User: A strand histidine stands out on the target, the transcriptional activatory protein AadR from Leuconostoc: it has acidic side chains for neighbors and small, greasy patches close by. What does a nanobody need in order to hold that surface? These are the sequences, each numbered straight along its chain.

Target: MRKLTHPNHNCISETVLFSQLPQDELNMISKQINYIEYAPGETIFDVEDDSDRLLLVHQGKLKISQTSSNGKEQTLYFLNEGDIDGEESLIIGSRHAVTCVAVIKSRICEIRRGDFLTLTKRQPTIGLSLAISIAEKMQKLQTQQANLLTGSVEDRLLKFLKDTAEETDSLSFELPMSKKELAAYLGTIPATLSRNFTKLEEKRIISNSSKGKIVLNITKIDNP
Starting nanobody: DVQLVESGGGSVQAGGSLRLSCAASGKISSLSMVGWFRQAPGKEREGVAAGLVRYGANYYADSVKGRFTVSLDNAENTVYLQMNSLKPEDTALYYCAAADEFSNLPFRVSSWDYWGQGTQVTVSS

Co-folded model of the target and the binder:
Amino acid sequence: MRKLTHPNHNCISETVLFSQLPQDELNMISKQINYIEYAPGETIFDVEDDSDRLLLVHQGKLKISQTSSNGKEQTLYFLNEGDIDGEESLIIGSRHAVTCVAVIKSRICEIRRGDFLTLTKRQPTIGLSLAISIAEKMQKLQTQQANLLTGSVEDRLLKFLKDTAEETDSLSFELPMSKKELAAYLGTIPATLSRNFTKLEEKRIISNSSKGKIVLNITKIDNP
Amino acid sequence: DVQLVESGGGSVQAGGSLRLSCAASGKISSLSMVGWFRQAPGKEREGVAAGLVRYGANYYADSVKGRFTVSLDNAENTVYLQMNSLKPEDTALYYCAAADEFSNLPFRVSSWDYWGQGTQVTVSS
């Protein structure tokens, strides 16, 4: 790794965490933020390292992975530009349970826990900005998990419609629940469910009758 | 897809004010970020202001802090940029932008999904 000691820290002026601080706070924080360049394949942190920093990917891409009991690496997810890591260590303080490696040349903004906490005491708005970042990250990860574990919302919706048709012995049927209830049942939100109904209609997999029924337009489907 | 149409550009003397508007074809309340970029001739497109739709938090480039204000009117489905104390350096084509996803780096062009055609602002000395 290489600490970059020139020029202006874009991490400060470009990020939601710091960009709106008063100028005197910007001057102080610039001395506490490290801007570090990692070569491809270089380790940012490894399992059992102390987790005592907040990281932001300013440029590049990182891979989060763990090693299984048989020594095989398994990629869990990627951190792209604008993604943060280490937010839990700001509160809990822990050791890393995973490995983080640069996929390509990457430049990382980092601040130590103690320095960040001191800043938040002087500028409480930093805490709100971090909370927003964490909330958005959580929502993104929850969506990704739902897609990976249970298939796409489109796939889950189609399966539900097929099951309903089978249960009613008819390709034309009313939904057995409201769309709001169906969104919750399928592990999604109403907006996403509505878009997926539209996708199925555009593909001519379903249609709506004038009587408010759903018509499933399946003539034959090859299953592998 | 969200279509964005800017208006309100024009010519003004240094020290003057302008208010840009951006009408959206889809509901702004379903977006994560709205904002404004600008591009002067021969220069790269640069971020000016960004607003987080859900949280009401706004962010500004250093060059415009204290002079520009981004705001959102959900009822009119419109994004605004109030520009005060204009300088000749503010002369540029101003673009409205929107994004489906939040970014901690909102002034990166790559963080934004939808773009308007731009409206010209010219500030004369």

Expert: The histidine is the target's His58, and the acids near it are Glu14 and Glu81. In the starting model, the binder's Arg108, in CDR3, forms salt bridges with both acids and hydrogen-bonds to His58. Farther along, CDR2 reaches the target's helix residues Ile132 and Glu136. The structures and binding effects discussed here are all computed, and none has been measured. The starting nanobody is the first reference.

User: Take the middle of CDR3 first. What if a variant combines p.Asn104Phe with p.Arg108Tyr?

Expert: Asn104 shares a backbone-to-backbone hydrogen bond with the target's Val16, while its side chain bonds to Ser133 and the backbone of Gly82. Arg108 makes the contacts just described. The pair is predicted to impair binding severely, so the reference stays as it is. The model settles on no reliable placement for either new side chain, so their contacts can't be read. A likely factor is that tyrosine lacks the positive charge that arginine offers Glu14 and Glu81.

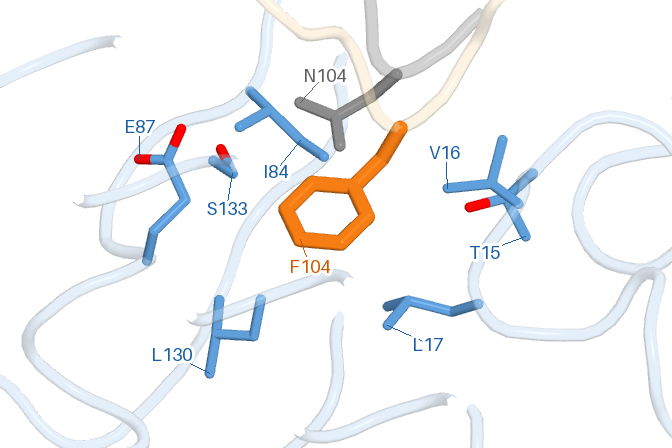
Close-up of p.Asn104Phe, with the old side chain in gray, the new one in orange and target residues including Val16, Leu17 and Ser133 in blue. Throughout, dashed lines are the polar contacts of just the one model drawn; the description keeps to bonds found in a majority of the models.

User: Next in the loop, how does p.Pro106Ile fare together with p.Val109Pro?

Expert: Pro106 rests against the target's Val16, and Val109 has no lasting contact with the target. This variant comes out ahead in the prediction, and both replacements carry forward into the reference. Ile106 keeps Val16 and adds a backbone-to-backbone hydrogen bond with Glu14. Phe107 gains one too, and Tyr59 now bonds to Ser129, though Leu105 no longer packs against Glu14. Proline has no backbone N–H and isoleucine does, which may ease the new bonding at 106. Pro109 still touches nothing steadily, and the two effects can't be separated.

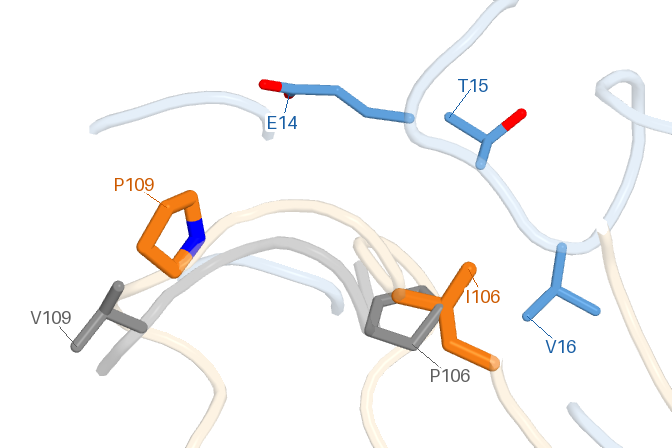
Close-up of p.Pro106Ile and p.Val109Pro near the target's Glu14, Thr15 and Val16.

User: In CDR2, what happens with p.Tyr55Leu, made alongside p.Ser110Asn in CDR3?

Expert: Tyr55 packs against the target's Ile132 and Glu136 and also hydrogen-bonds to Glu136. Ser110 has only a slight contact with Glu81. Together the replacements are computed to be unfavorable, and the reference is unchanged. Leu55 still covers Ile132 but loses Glu136, Asn110 finds no steady partner, and Asn104 picks up packing on Ile84. Leucine has no hydroxyl to hydrogen-bond with the glutamate, which probably contributes.

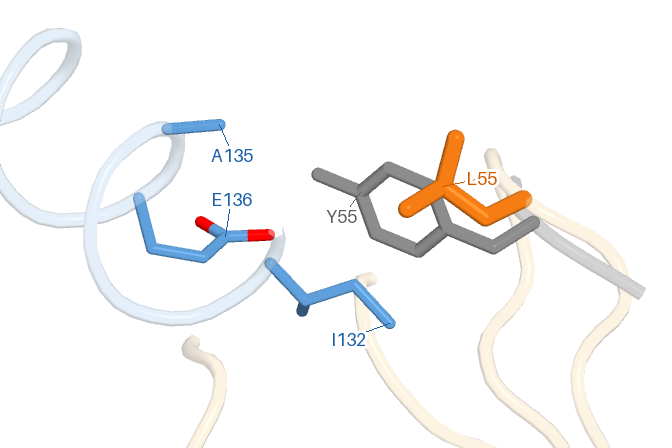
Close-up of p.Tyr55Leu beside the target's Ile132, Ala135 and Glu136.

User: Suppose the reference takes p.Ser103Asn and p.Leu105Phe. What do those residues do beforehand?

Expert: Ser103 only grazes the target near Val16, Glu81 and Gly82. Leu105 packs on Leu56, His58, Glu81 and Gly82. The variant is predicted to improve binding, and the reference now includes both replacements. The Asn103 side chain hydrogen-bonds to the backbone of Glu81. Phe105 keeps Leu56, His58 and Gly82 and adds Cys11, Thr15 and Val57, while Asn104 gains a bond to the backbone of Leu17. Phenylalanine's larger nonpolar surface plausibly suits this patch, but the gain belongs to the pair.

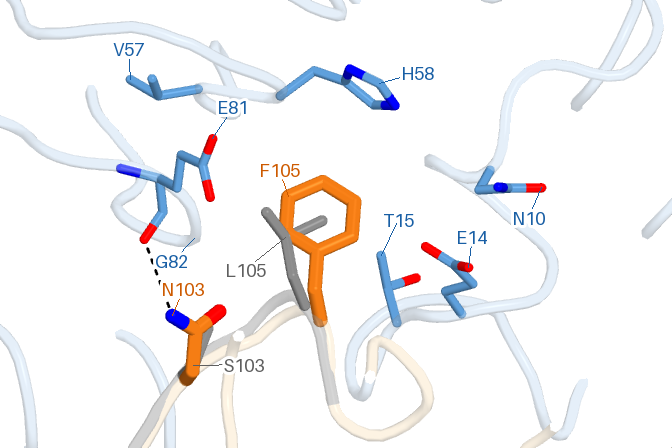
Close-up of p.Leu105Phe and p.Ser103Asn near the target's Thr15, Val57, His58, Glu81 and Gly82.

User: Does the same stretch accept p.Asn103Leu with p.Arg108Ser?

Expert: At stake are Asn103's bond to the Glu81 backbone and Arg108's salt bridges with Glu14 and Glu81, plus its bonds to His58. The combination is computed to be highly unfavorable, so neither replacement is kept. Neither new residue has a dependable modelled position. Serine is short and uncharged, so it can't form arginine's salt bridges; that is one probable reason, though leucine's share is unknown.

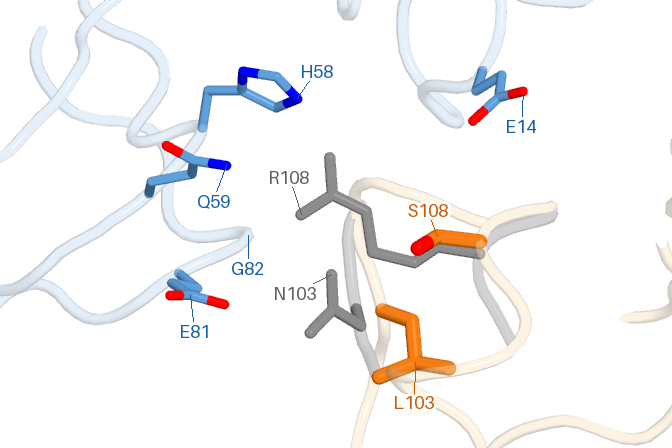
Close-up of p.Arg108Ser and p.Asn103Leu by the target's Glu14, His58, Glu81 and Gly82.

User: What about a branched side chain at the CDR2 position, p.Tyr55Ile, paired with p.Ser110Asp?

Expert: In the reference, Tyr55 still holds Ile132 and Glu136, and Ser110 still brushes Glu81. This variant is predicted to be very harmful, and the reference stands. Ile55 keeps only Ile132, and Asp110 has no steady contact. Nearby, Arg54 loses its salt bridge with Glu136 and its bond to Gln139, and Asn104 loses the Leu17 backbone. Isoleucine, like leucine, can't replace the tyrosine's hydrogen bond, though the aspartate may also contribute.

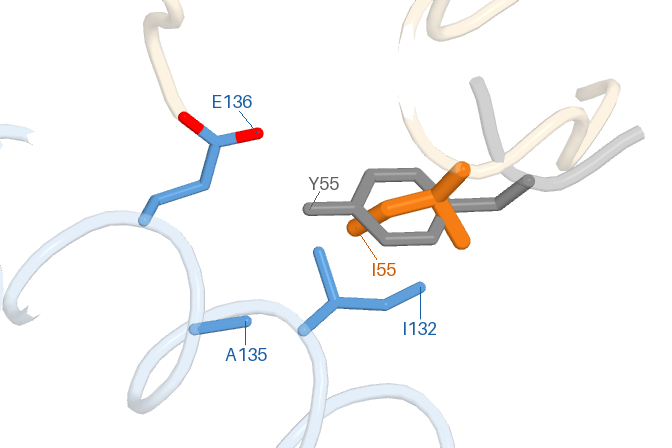
Close-up of p.Tyr55Ile beside the target's Ile132, Ala135 and Glu136.

User: Glu136 is acidic, so could a positive charge work there? Consider p.Tyr55Arg with p.Asn103Tyr.

Expert: The idea has chemical logic, but it gives up Tyr55's packing on Ile132 and Glu136, as well as Asn103's bond to the Glu81 backbone. The variant falls far behind in the prediction, leaving the reference alone. Neither new side chain is placed with confidence, so the contacts don't explain the result. All that can be said is that opposite charge at position 55 doesn't rescue this pair.

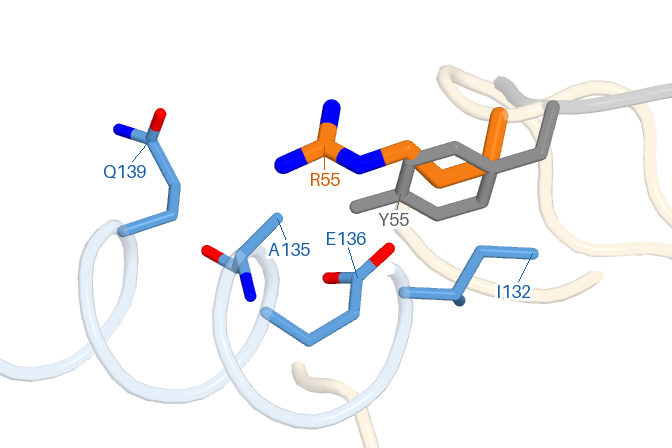
Close-up of p.Tyr55Arg near the target's Ile132, Glu136 and Gln139.

User: And p.Asn104Tyr combined with p.Ile106Arg?

Expert: Asn104 is now well embedded: it pairs with Val16 through the backbone, bonds to Ser133 and the Leu17 backbone, and packs on Leu17, Leu56 and Gly82. Ile106 packs on Val16 and pairs with Glu14 through the backbone. Swapping both is predicted to diminish binding greatly, so both original residues remain. The model gives no trustworthy position for either newcomer. Exchanging nonpolar isoleucine for charged arginine beside Val16 is a reasonable suspect, but tyrosine's part can't be separated.

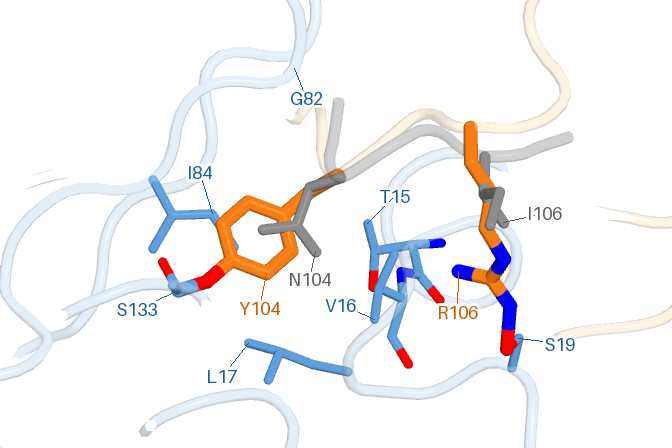
Close-up of p.Asn104Tyr and p.Ile106Arg around the target's Val16, Leu17, Gly82 and Ser133.

User: Try p.Asn104Tyr with a milder partner, then: p.Arg54Lys, which keeps the positive charge.

Expert: Arg54 forms a salt bridge with Glu136 and a hydrogen bond to Gln139; Asn104's contacts are those just listed. Even so, the variant is computed to be strongly unfavorable, and the reference doesn't change. Lys54 keeps Gln139 but not the salt bridge. Tyr104 retains the backbone pairing with Val16, bonds to the Ser133 backbone and packs on Gly82, Asp83, Ile84 and Ser133, but loses Leu17 and Leu56. Phe102 also leaves Ser133, and Asn103 loses its bond to Glu81. Tyrosine's greater bulk may disturb this crowded area.

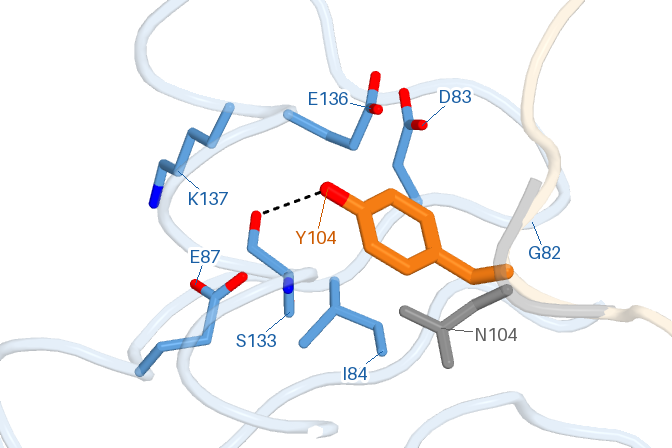
Close-up of p.Asn104Tyr near the target's Gly82, Asp83, Ile84 and Ser133.

User: Could more polar side chains help? Take p.Tyr59Gln and p.Phe105His.

Expert: Tyr59 packs on Val16 and Gln20, while Phe105 covers Cys11, Thr15, Leu56, Val57, His58 and Gly82. The change is predicted to impair binding by a wide margin, and the reference keeps both aromatic residues. Yet hydrogen bonds appear: Gln59 reaches Ser19 and Gln20, and His105 reaches the backbones of Val57, His58 and Gly82. Against that, His105 no longer packs on Cys11, Thr15 or Val57, and backbone bonds from Tyr60 to Gln20 and between Phe107 and Glu14 disappear. Histidine's smaller, more polar ring probably covers the nonpolar patch less well.

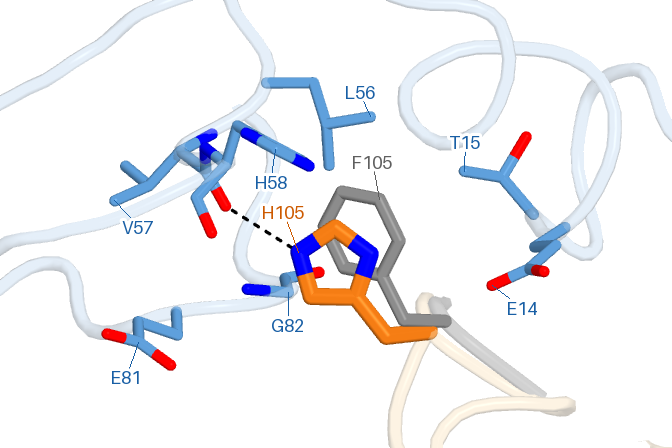
Close-up of p.Phe105His near the target's Thr15, Leu56, Val57, His58 and Gly82.

User: How about p.Asn103Glu with p.Arg108Gln?

Expert: Asn103 bonds to the Glu81 backbone, and Arg108 bridges Glu14 and Glu81 while holding His58. This variant is predicted to be extremely harmful, so the reference remains. Neither replacement has a reliable modelled placement. Charge offers a likely reason: the pair removes a positive side chain and adds a negative one near acidic residues.

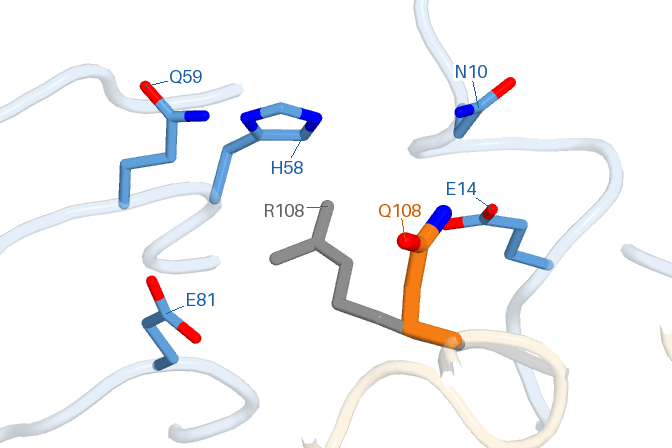
Close-up of p.Arg108Gln, laid onto the earlier design's pose, near the target's Glu14, His58 and Glu81.

User: What does p.Phe107Leu do when joined with p.Trp112Tyr?

Expert: Phe107 packs on Glu14 and pairs with it through the backbone; Trp112 has no steady target contact. The variant is computed to be favorable, and both replacements join the reference. Leu107 makes the same kinds of contact with Glu14, and Tyr112 still makes none that last. The listed contacts therefore don't explain the gain, and neither replacement can claim it.

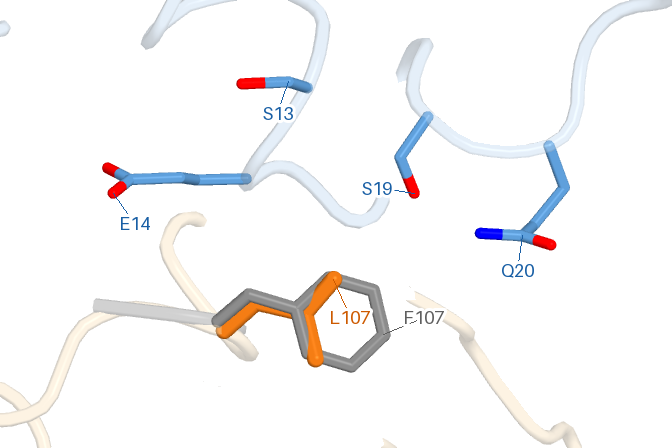
Close-up of p.Phe107Leu near the target's Ser13, Glu14, Ser19 and Gln20.

User: Now a subtle aromatic change, p.Phe105Tyr, together with p.Arg108Met.

Expert: Phe105 now also reaches Asn10 and Glu81, besides its earlier contacts, and Arg108 keeps its salt bridges and His58 bonds. The pair comes out behind in the prediction, and the reference holds. Tyr105 still packs on Cys11, Thr15, Leu56, His58 and Gly82 but loses Asn10, Val57 and Glu81. Met108 packs only on Glu14. Methionine is uncharged, so losing both salt bridges is a probable cause, with tyrosine's effect unresolved.

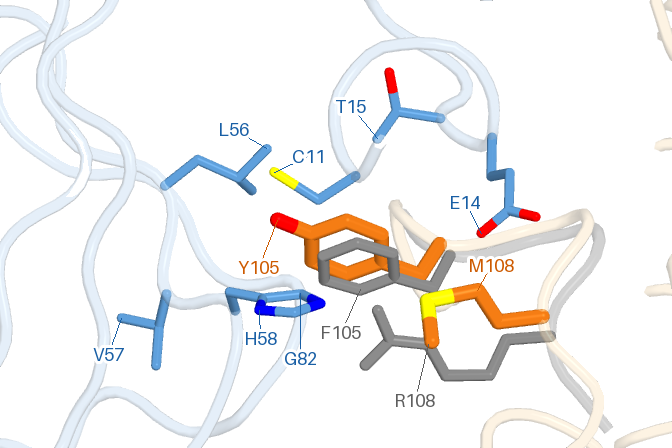
Close-up of p.Phe105Tyr and p.Arg108Met near the target's Cys11, Glu14, Leu56, Val57 and His58.

User: And p.Tyr55Ile again, this time with p.Phe102Ser?

Expert: Tyr55 holds Ile132 and Glu136, and Phe102 packs on Val16, Ile132, Ser133 and Glu136. Replacing both is predicted to diminish binding drastically, so the reference keeps them. Ile55 retains only Ile132. Ser102 hydrogen-bonds to Glu136, and its backbone bonds to Lys140, but it no longer covers Val16, Ile132 or Ser133. The small, polar serine can't supply phenylalanine's nonpolar surface, a plausible part of the loss.

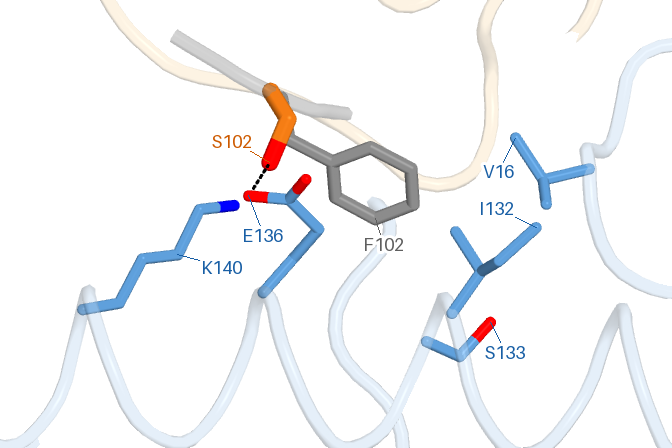
Close-up of p.Phe102Ser near the target's Val16, Ile132, Ser133 and Glu136.

User: Which sequence is the overall best, and what separates it from the start?

Expert: It is the current reference, with p.Ser103Asn, p.Leu105Phe, p.Pro106Ile, p.Phe107Leu, p.Val109Pro and p.Trp112Tyr. Its predicted advantage over the starting nanobody is large.

Best design: DVQLVESGGGSVQAGGSLRLSCAASGKISSLSMVGWFRQAPGKEREGVAAGLVRYGANYYADSVKGRFTVSLDNAENTVYLQMNSLKPEDTALYYCAAADEFNNFILRPSSYDYWGQGTQVTVSS

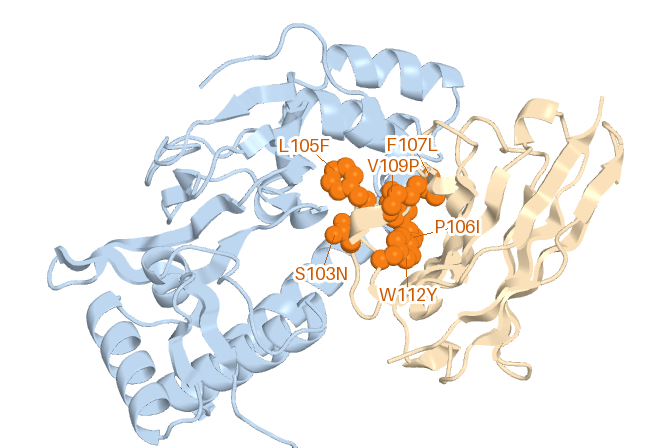
The whole final complex, with the target in pale blue, the binder in pale orange and the side chains that differ from the start as orange spheres.

User: So what does this target want from a binder?

Expert: The predictions favor a positive anchor at 108, where arginine meets Glu14, Glu81 and His58; tyrosine, serine, glutamine and methionine all appear in losing pairs. At 105 they favor a broad nonpolar aromatic, phenylalanine, over the Cys11, Leu56 and Val57 patch, with histidine and tyrosine both in weaker variants. Asparagine suits 103 and 104, where it bonds to the Glu81 backbone and to Ser133 respectively; bulky aromatics at either position are best avoided.

In CDR2, Tyr55 combines packing on Ile132 with a hydrogen bond to Glu136, and leucine, isoleucine and arginine all sit in losing pairs. Arg54 adds a salt bridge with Glu136. Phe102 and Tyr59 supply aromatic packing around Val16, and Ile106 adds nonpolar contact there along with backbone pairing to Glu14.

The main things to avoid are losing the positive charge at 108 and trading nonpolar cover for extra polar contacts. Some doubt remains throughout, because every variant pairs two replacements and no single effect is isolated. The gains that include positions 107, 109 and 112 are the least explained by contacts.